Edits at an antibody interface with the PIN domain nuclease of Paenibacillus agaridevorans

The target is a PIN domain nuclease from Paenibacillus agaridevorans, possibly one domain of a longer protein: MANRYYADTNVILRILTGDDEAQIQTLVTLFEREAIRLVVTSTVVTELCWILTKYYKFKQEDAGNALLALMEYSDVEFEEEGIIQKSLQEFKRSSLDFVDCYLSAKAIYSRLPVLTWDNDFRKLEAEFYKPEELL
The binder is an antibody Fv, and its starting sequence is: VH: DVKLQESGGGSVKLGGSLKLSCVVSGFTIKAYTISWVRQTPEKRLELVAVIYVLVSWTYYPDNVKGRFTISRDNAENTLYLQMSSLKSEDTALYYCARDGGGKTGLEYWGQGTSVTVSS VL: DIQLTQSPASLAVSLGQRATISCRASQSLEGYPGYLVHWYQHKPGQPPKLLIKYDDYRESGVPARFSGSGSGTDFTLNIHPVEEEDTATYYCQHSIFLPMTFGGGTKLEIK

This is the structural model for those sequences.
Amino acid sequence: MANRYYADTNVILRILTGDDEAQIQTLVTLFEREAIRLVVTSTVVTELCWILTKYYKFKQEDAGNALLALMEYSDVEFEEEGIIQKSLQEFKRSSLDFVDCYLSAKAIYSRLPVLTWDNDFRKLEAEFYKPEELL
Amino acid sequence: DVKLQESGGGSVKLGGSLKLSCVVSGFTIKAYTISWVRQTPEKRLELVAVIYVLVSWTYYPDNVKGRFTISRDNAENTLYLQMSSLKSEDTALYYCARDGGGKTGLEYWGQGTSVTVSS
Amino acid sequence: DIQLTQSPASLAVSLGQRATISCRASQSLEGYPGYLVHWYQHKPGQPPKLLIKYDDYRESGVPARFSGSGSGTDFTLNIHPVEEEDTATYYCQHSIFLPMTFGGGTKLEIK
Repeated sequence: MANRYYADTNVILRILTGDDEAQIQTLVTLFEREAIRLVVTSTVVTELCWILTKYYKFKQEDAGNALLALMEYSDVEFEEEGIIQKSLQEFKRSSLDFVDCYLSAKAIYSRLPVLTWDNDFRKLEAEFYKPEELL
Repeated sequence: DVKLQESGGGSVKLGGSLKLSCVVSGFTIKAYTISWVRQTPEKRLELVAVIYVLVSWTYYPDNVKGRFTISRDNAENTLYLQMSSLKSEDTALYYCARDGGGKTGLEYWGQGTSVTVSS
Repeated sequence: DIQLTQSPASLAVSLGQRATISCRASQSLEGYPGYLVHWYQHKPGQPPKLLIKYDDYRESGVPARFSGSGSGTDFTLNIHPVEEEDTATYYCQHSIFLPMTFGGGTKLEIK
């Protein structure tokens, strides 16, 4: 029976990059023993997208592919799974910031429009308005 | 003892397909990041594909993306490289190699398997 | 992609002397746990063999006559004293960003 833990960003980074052999082998052992399950919050996903692209220099496609693969791993679960999956699909095929992709996906799921001055929302699926349009 | 052994190389015509295998022993294949690296006739070494530890996400350089697929069979401890739409520039000696996630050196290499793409 | 430029392309060194091989990167290789540059020896009919990782960490079983040094964008493999068995092509490789790339190689011959 696996205990559930919230994963901090660095734990997920070790899994996705494997850049510390000792730490990744410890995690491999714990998963193989069914000792742990990880819960990934939406804020950790946001931070991962930034770190993978800005620090690790991943293309958005590669960062998105890595995180989508993590979502399919049986011992990892995500907050807002449907919203995050939709957000990552948009993020990986575009040059848009993850936060904008997430906001668009969340707006669609919640049936709320987005209020924004950001022209990038023309490239996204959610209904949106500039504040001036509501005057 | 860590060992990697490639197989499946051969001659293939332009636009053809070929599947390479790499059988490993001395470690569990899903517990490590593993790469395909090729040596061209000009003696350059080039990364071809990576499959990462645990979650098995994959990376491909642009020149093979969409044409090559790396995969593994954890039960058989075997790594694969499915190559399609082969071009003359894919002629090379193909190695599988183990690292710790692309941030470490490639510590263990197989003997290589030769691929020749001819018109 | 990061370009690694090796020099010289070939080198002939007398037995017992010093061979010096340079690797220059198009941008800094500083990372964790150090400089993410690695050195390989490649003899015909054999797979490449990792000699040095992280610029200066010698792999187990590699003779002390091999050493790496450098910083930033400039790295060097030194072989001293050179022995007959050192005839090979030597490659540097970085692992700081995707894709990892290799230098073009330096062929060492013992004259």
Every structure and every outcome below is computed; no assay has tested any of it. Residues are numbered sequentially along each chain.

1. Consider V53R on the heavy chain, made in the starting design, which is the first reference. V53 sits in CDR-H2, where its small nonpolar side chain rests against the target's I24. Does the edit raise, lower, or preserve binding to the target? It lowers it, and the predicted drop is large. The model cannot settle on how the variant sits against the target, so there are no new contacts to read. A plausible reason is that a long, charged side chain is a poor replacement for a small nonpolar one beside an isoleucine. The reference stays the starting design.

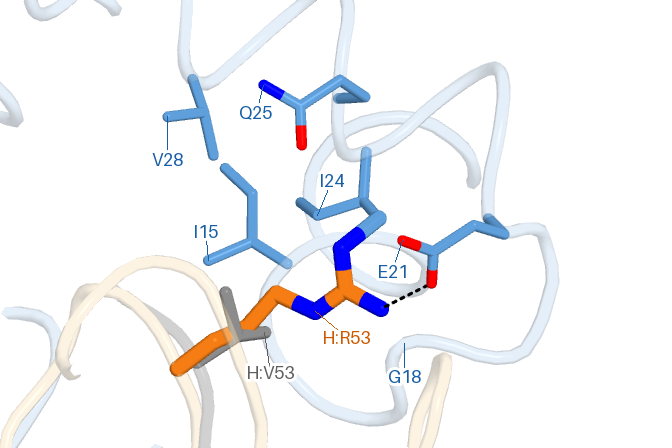
Heavy-chain V53R, with the old side chain in gray, the new one in orange and target residues including I24, E21 and Q25 in blue. The close-ups each come from a single predicted structure, whose polar contacts are dashed; the text follows the consensus of the predictions, so the two can differ.

2. Would heavy-chain Y32I + V53E be a step backward for this binder? Y32, in CDR-H1, lies against the target's Q25, and V53 again covers I24. Yes, predicted binding worsens by a wide margin. Once more the model gives no dependable placement for either new side chain. Glutamate, like arginine, puts a charge where the reference has a nonpolar group, and that may be part of the cost. The edits come together, though, so the share owed to Y32I is unknown. The reference is unchanged.

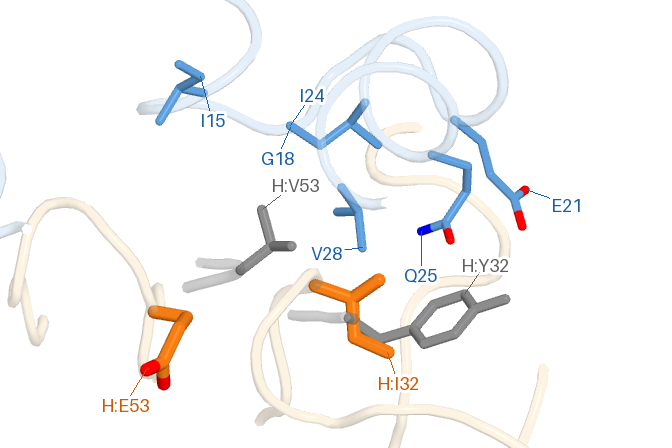
Heavy-chain Y32I + V53E, laid onto the earlier design's pose, with target residues including I24, Q25 and E21.

3. Would it be possible for you to tell me how binding shifts, if at all, with the light-chain Y32K + F97S variant of this binder? Y32, in CDR-L1, has no lasting contact with the target, while F97, in CDR-L3, lies against the target's K57. Binding is predicted to shift downward, a plain loss but not among the largest. The new K32 does find something to rest on, the target's Y55. S97 keeps only a marginal approach to Y56 and K57, and heavy-chain K65 no longer sits near the like-charged K59 of the target. The likely reason is that serine is too small to replace the broad aromatic face of F97, although the pairing leaves K32 under suspicion too. The reference holds.

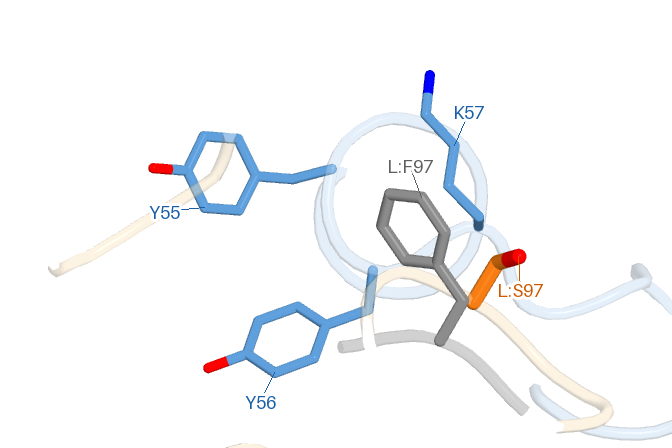
Light-chain F97S, with target residues Y55, Y56 and K57.

4. Quick sanity check on heavy-chain W57F + G101S: gain, loss, or wash? W57, in CDR-H2, is a busy residue. Its side chain hydrogen-bonds to the backbone of the target's L16 and covers F58, D62 and A66. G101, in CDR-H3, only grazes T17 and G18. Loss, and a large one by prediction. No trustworthy pose emerges for the variant. Phenylalanine is aromatic too, but it is smaller than tryptophan and its side chain cannot form a hydrogen bond, which probably matters here. G101S may also contribute. The reference stays put.

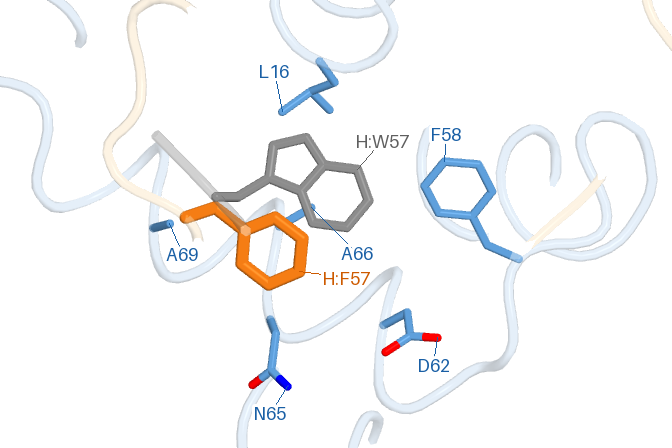
Heavy-chain W57F, with target residues including L16, F58, D62 and A66.

5. Consider heavy-chain Y32I + W57A. The first edit removes the tyrosine that leans on the target's Q25; the second cuts back the tryptophan that reaches L16, F58, D62 and A66. Does the pair raise, lower, or preserve binding? It lowers it, and the model expects the fall to be large. The variant's placement is again unresolved. Alanine is far too small to cover what tryptophan covers, so W57A is a reasonable suspect, but Y32I has now appeared only in company and cannot be cleared or blamed. The starting design is still the reference.

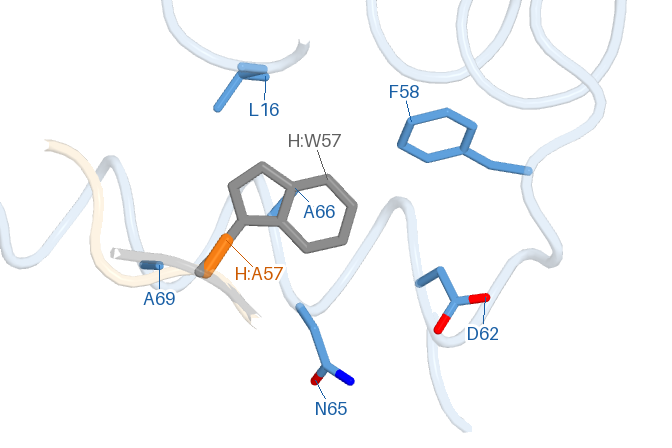
Heavy-chain W57A, laid onto the earlier design's pose, with target residues including L16, F58, D62 and A66.

6. Would heavy-chain G101A + L106F with light-chain Y32I be a step backward for this binder? G101 makes only slight contact with the target's T17 and G18. L106, also in CDR-H3, and light-chain Y32 have no steady contact at all. No, a step forward: predicted binding improves, and this triple variant becomes the reference. The contacts say little about why. A101 and F106 show no lasting touch on the target, while light-chain I32 now rests against Y55. That is the one visible addition, yet K32 made a similar contact in a variant that lost ground, so it is weak evidence. Which of the edits helps remains open.

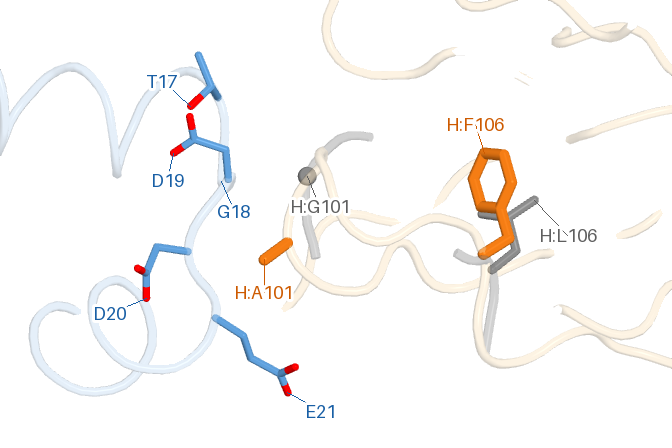
Heavy-chain G101A + L106F, with target residues T17, G18, D19, D20 and E21.

7. Would it be possible for you to tell me how binding shifts, if at all, with the variant carrying heavy-chain W57Y + light-chain I96R? In the new reference, W57 still hydrogen-bonds through its side chain to the backbone of L16 and covers F58 and A66. I96, in CDR-L3, comes only marginally near the target's Y56. It shifts downward, and the predicted loss is large. Neither new residue can be placed with confidence. Tyrosine is aromatic and can hydrogen-bond, but it is smaller than tryptophan, so lost size is a fair guess at the trouble. The added charge of R96 may share the blame. The reference does not move.

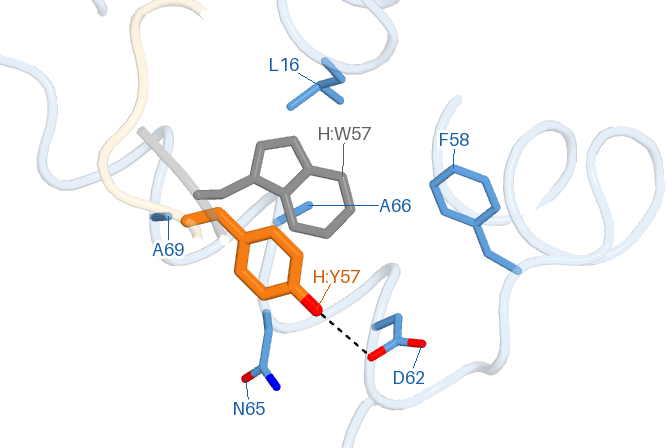
Heavy-chain W57Y, with target residues including L16, F58 and A66.

8. Quick sanity check on heavy-chain A31N: gain, loss, or wash? A31 sits in CDR-H1, where its backbone hydrogen-bonds to the target's Q25 while its small side chain adds little. Gain, according to the prediction, and N31 joins the reference. The backbone bond to Q25 survives. The new side chain also lies against V28, and the residue gains a hydrogen bond to E32. Since this edit stands alone, the credit is its own. The probable reason is that asparagine is polar enough to pair with an acidic residue that alanine cannot engage.

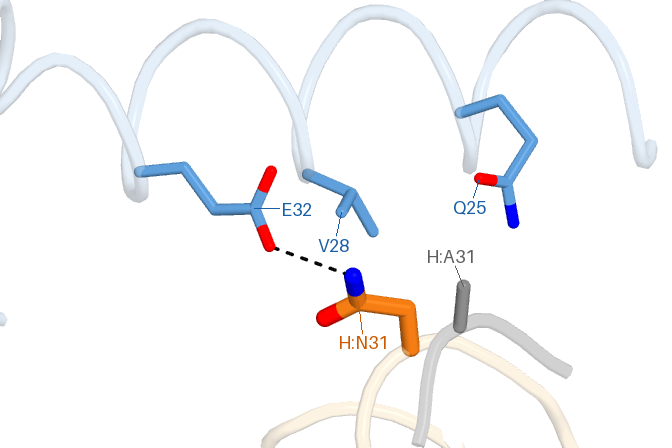
Heavy-chain A31N, with target residues Q25, V28 and E32.

9. Consider heavy-chain V53R + V55I. Both positions are in CDR-H2. V53 covers the target's I24, and V55 fits among I15, A69, L70 and Y73. Does the pair raise, lower, or preserve binding? It is predicted to lower it severely. The model offers no reliable pose. V53R has already failed alone in the starting design, so it could account for this loss by itself, and the result says little about the extra bulk of isoleucine at 55. The reference remains the A31N design.

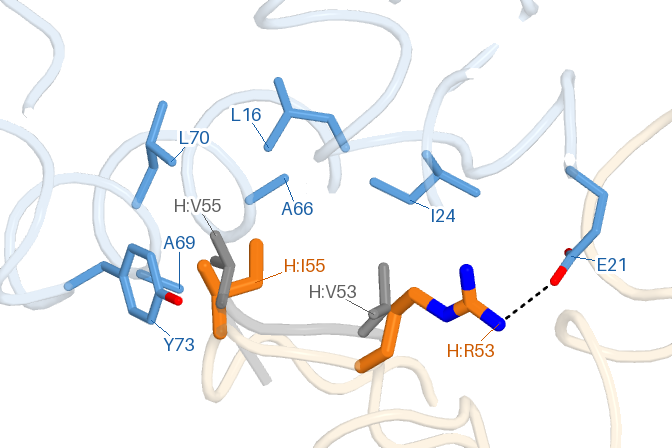
Heavy-chain V53R + V55I, with target residues including E21, I24, I15's neighbor L16, A69, L70 and Y73.

10. Would V53R on the heavy chain, now alone in the improved reference, be a step backward? V53 is still the small nonpolar residue against the target's I24. Yes, and predicted binding worsens greatly. This time the pose can be read, and it looks attractive at first: R53 forms a salt bridge with E21 and still rests on I24. Elsewhere, the backbone hydrogen bond from N31 to Q25 disappears, as does the contact between Y32 and Q25. The larger, charged side chain may be upsetting its surroundings, and its salt bridge evidently does not repay the cost. The reference is kept.

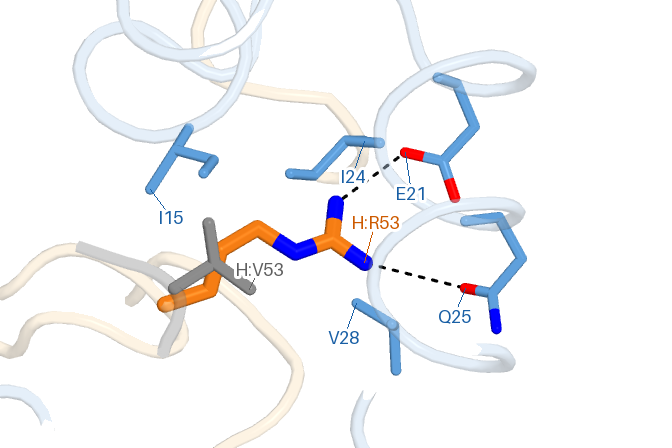
Heavy-chain V53R in the later reference, with target residues I15, E21, I24, Q25 and V28.

11. Would it be possible for you to tell me how binding shifts, if at all, with the heavy-chain Y59W variant? Y59, in CDR-H2, lies against D62 of the target. It shifts downward, again by a large predicted amount. The contacts do not explain this well. W59 stays against the target's D62 and adds a hydrogen bond to it, and heavy-chain G102 gains a backbone-to-backbone hydrogen bond with G18. Only the contact between Y32 and Q25 is lost. Tryptophan's greater size may be hard to accommodate, but that is a guess. Y59 stays in the reference.

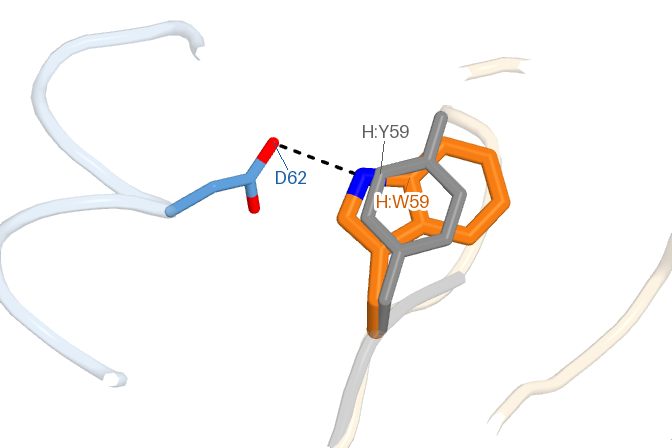
Heavy-chain Y59W, with target residue D62.

12. Quick sanity check on light-chain I32V + F97L: gain, loss, or wash? I32 now has only a loose contact with the target's Y55, and F97 rests on K57. Loss, a plain one by prediction. V32 moves to an equally loose contact with D19, L97 still covers K57, and heavy-chain V55 no longer reaches A69. Leucine is nonpolar but lacks an aromatic ring, which may be why it falls short of phenylalanine. With both edits made at once, V32 could be responsible instead. The reference stands.

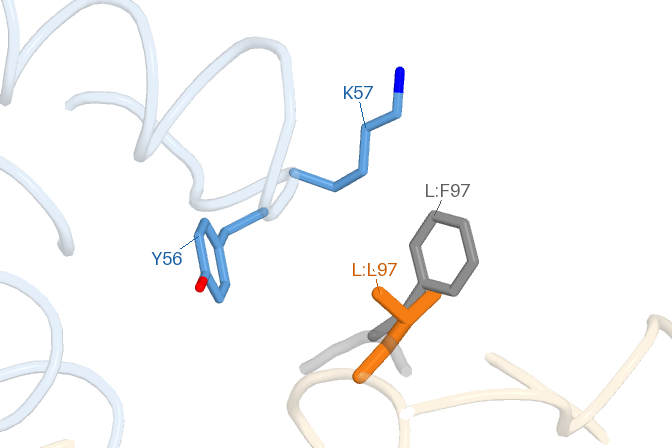
Light-chain F97L, with target residues Y56 and K57.

13. Consider heavy-chain V55I + light-chain F97E. V55 fits among the target's I15, A69, L70 and Y73, and F97 lies on K57. Does the pair raise, lower, or preserve binding? It lowers it, with a large predicted loss. Glutamate might be expected to attract the positively charged K57, but the model finds no dependable pose in which to see it do so. Losing the aromatic surface at 97 is one likely cost. V55I is the other suspect, and nothing here separates them. The reference is unchanged.

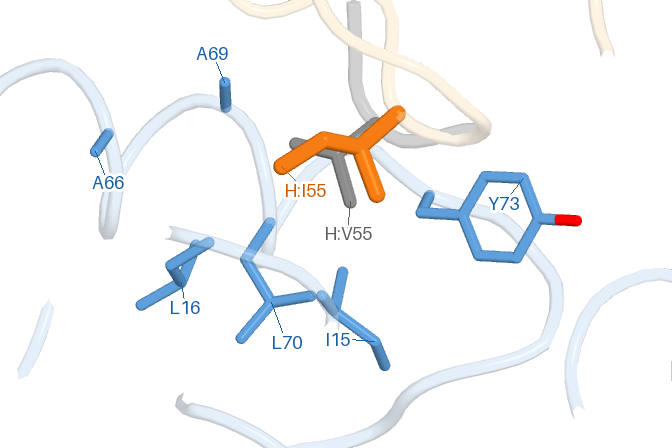
Heavy-chain V55I, with target residues including I15, A69, L70 and Y73.

14. Would heavy-chain G100V + K103S be a step backward for this binder? Both residues are in CDR-H3. G100 only skims the target's T17 and G18, while K103 lies against D19. No, a step forward: binding is predicted to improve, and the pair enters the reference. V100 now rests on E21 and Q25. S103 stays against D19, hydrogen-bonds through its side chain to the backbone of T17, and shares a backbone-to-backbone hydrogen bond with G18. Light-chain K53 gains a salt bridge with E21. The heavy chain again loses the contacts of N31's backbone and Y32 with Q25, so losing those need not be ruinous. Valine offers a side chain where glycine has none, a likely help, but the edits are not separated.

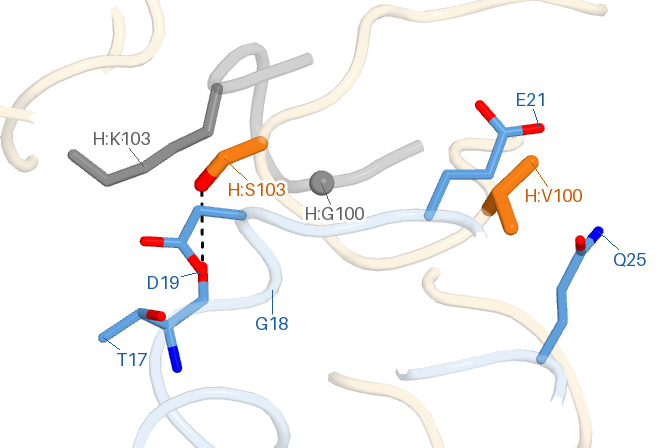
Heavy-chain G100V + K103S, with target residues T17, G18, D19, E21 and Q25.

The last reference is the best design overall, predicted to bind far better than the start. It carries heavy-chain A31N, G100V, G101A, K103S and L106F with light-chain Y32I: VH: DVKLQESGGGSVKLGGSLKLSCVVSGFTIKNYTISWVRQTPEKRLELVAVIYVLVSWTYYPDNVKGRFTISRDNAENTLYLQMSSLKSEDTALYYCARDVAGSTGFEYWGQGTSVTVSS VL: DIQLTQSPASLAVSLGQRATISCRASQSLEGIPGYLVHWYQHKPGQPPKLLIKYDDYRESGVPARFSGSGSGTDFTLNIHPVEEEDTATYYCQHSIFLPMTFGGGTKLEIK

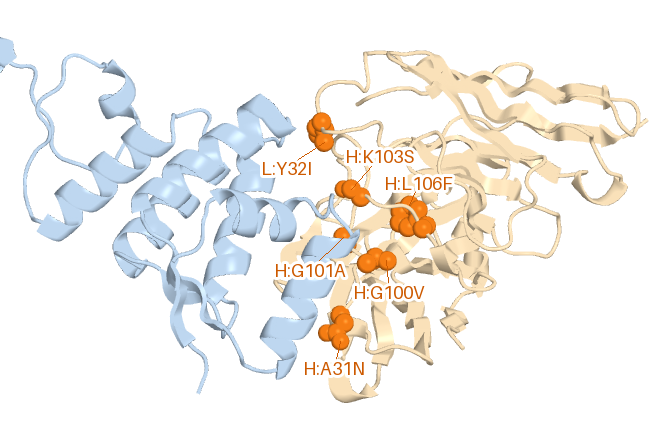
The whole final complex, with the target in pale blue, the binder in pale orange and the side chains that differ from the start as orange spheres.

What does this target want from a binder? The predictions favor a heavy-chain CDR-H2 that keeps its shape. Position 57 wants tryptophan: phenylalanine, alanine and tyrosine all go with large losses, though each arrives with another edit. Position 53 favors a small nonpolar side chain over a charged one, and arginine fails there even alone and with a salt bridge. In the final model V53 has no steady contact of its own, and A101 meets I24 instead, so that lesson comes from the earlier references. Position 59 favors tyrosine over tryptophan. At 55, valine fits a nonpolar pocket, and isoleucine is unproven because it was never tried alone.

In CDR-H1, position 31 favors a polar side chain that can reach E32, the clearest single gain. In CDR-H3, the predictions favor a small nonpolar residue at 100 and a small polar one at 103, as a pair. On the light chain, position 97 seems to want an aromatic side chain over K57, since serine, leucine and glutamate all accompany losses. The main thing to avoid is trading a well-fitted nonpolar or aromatic residue for a charge, even when an opposite charge on the target lies within reach.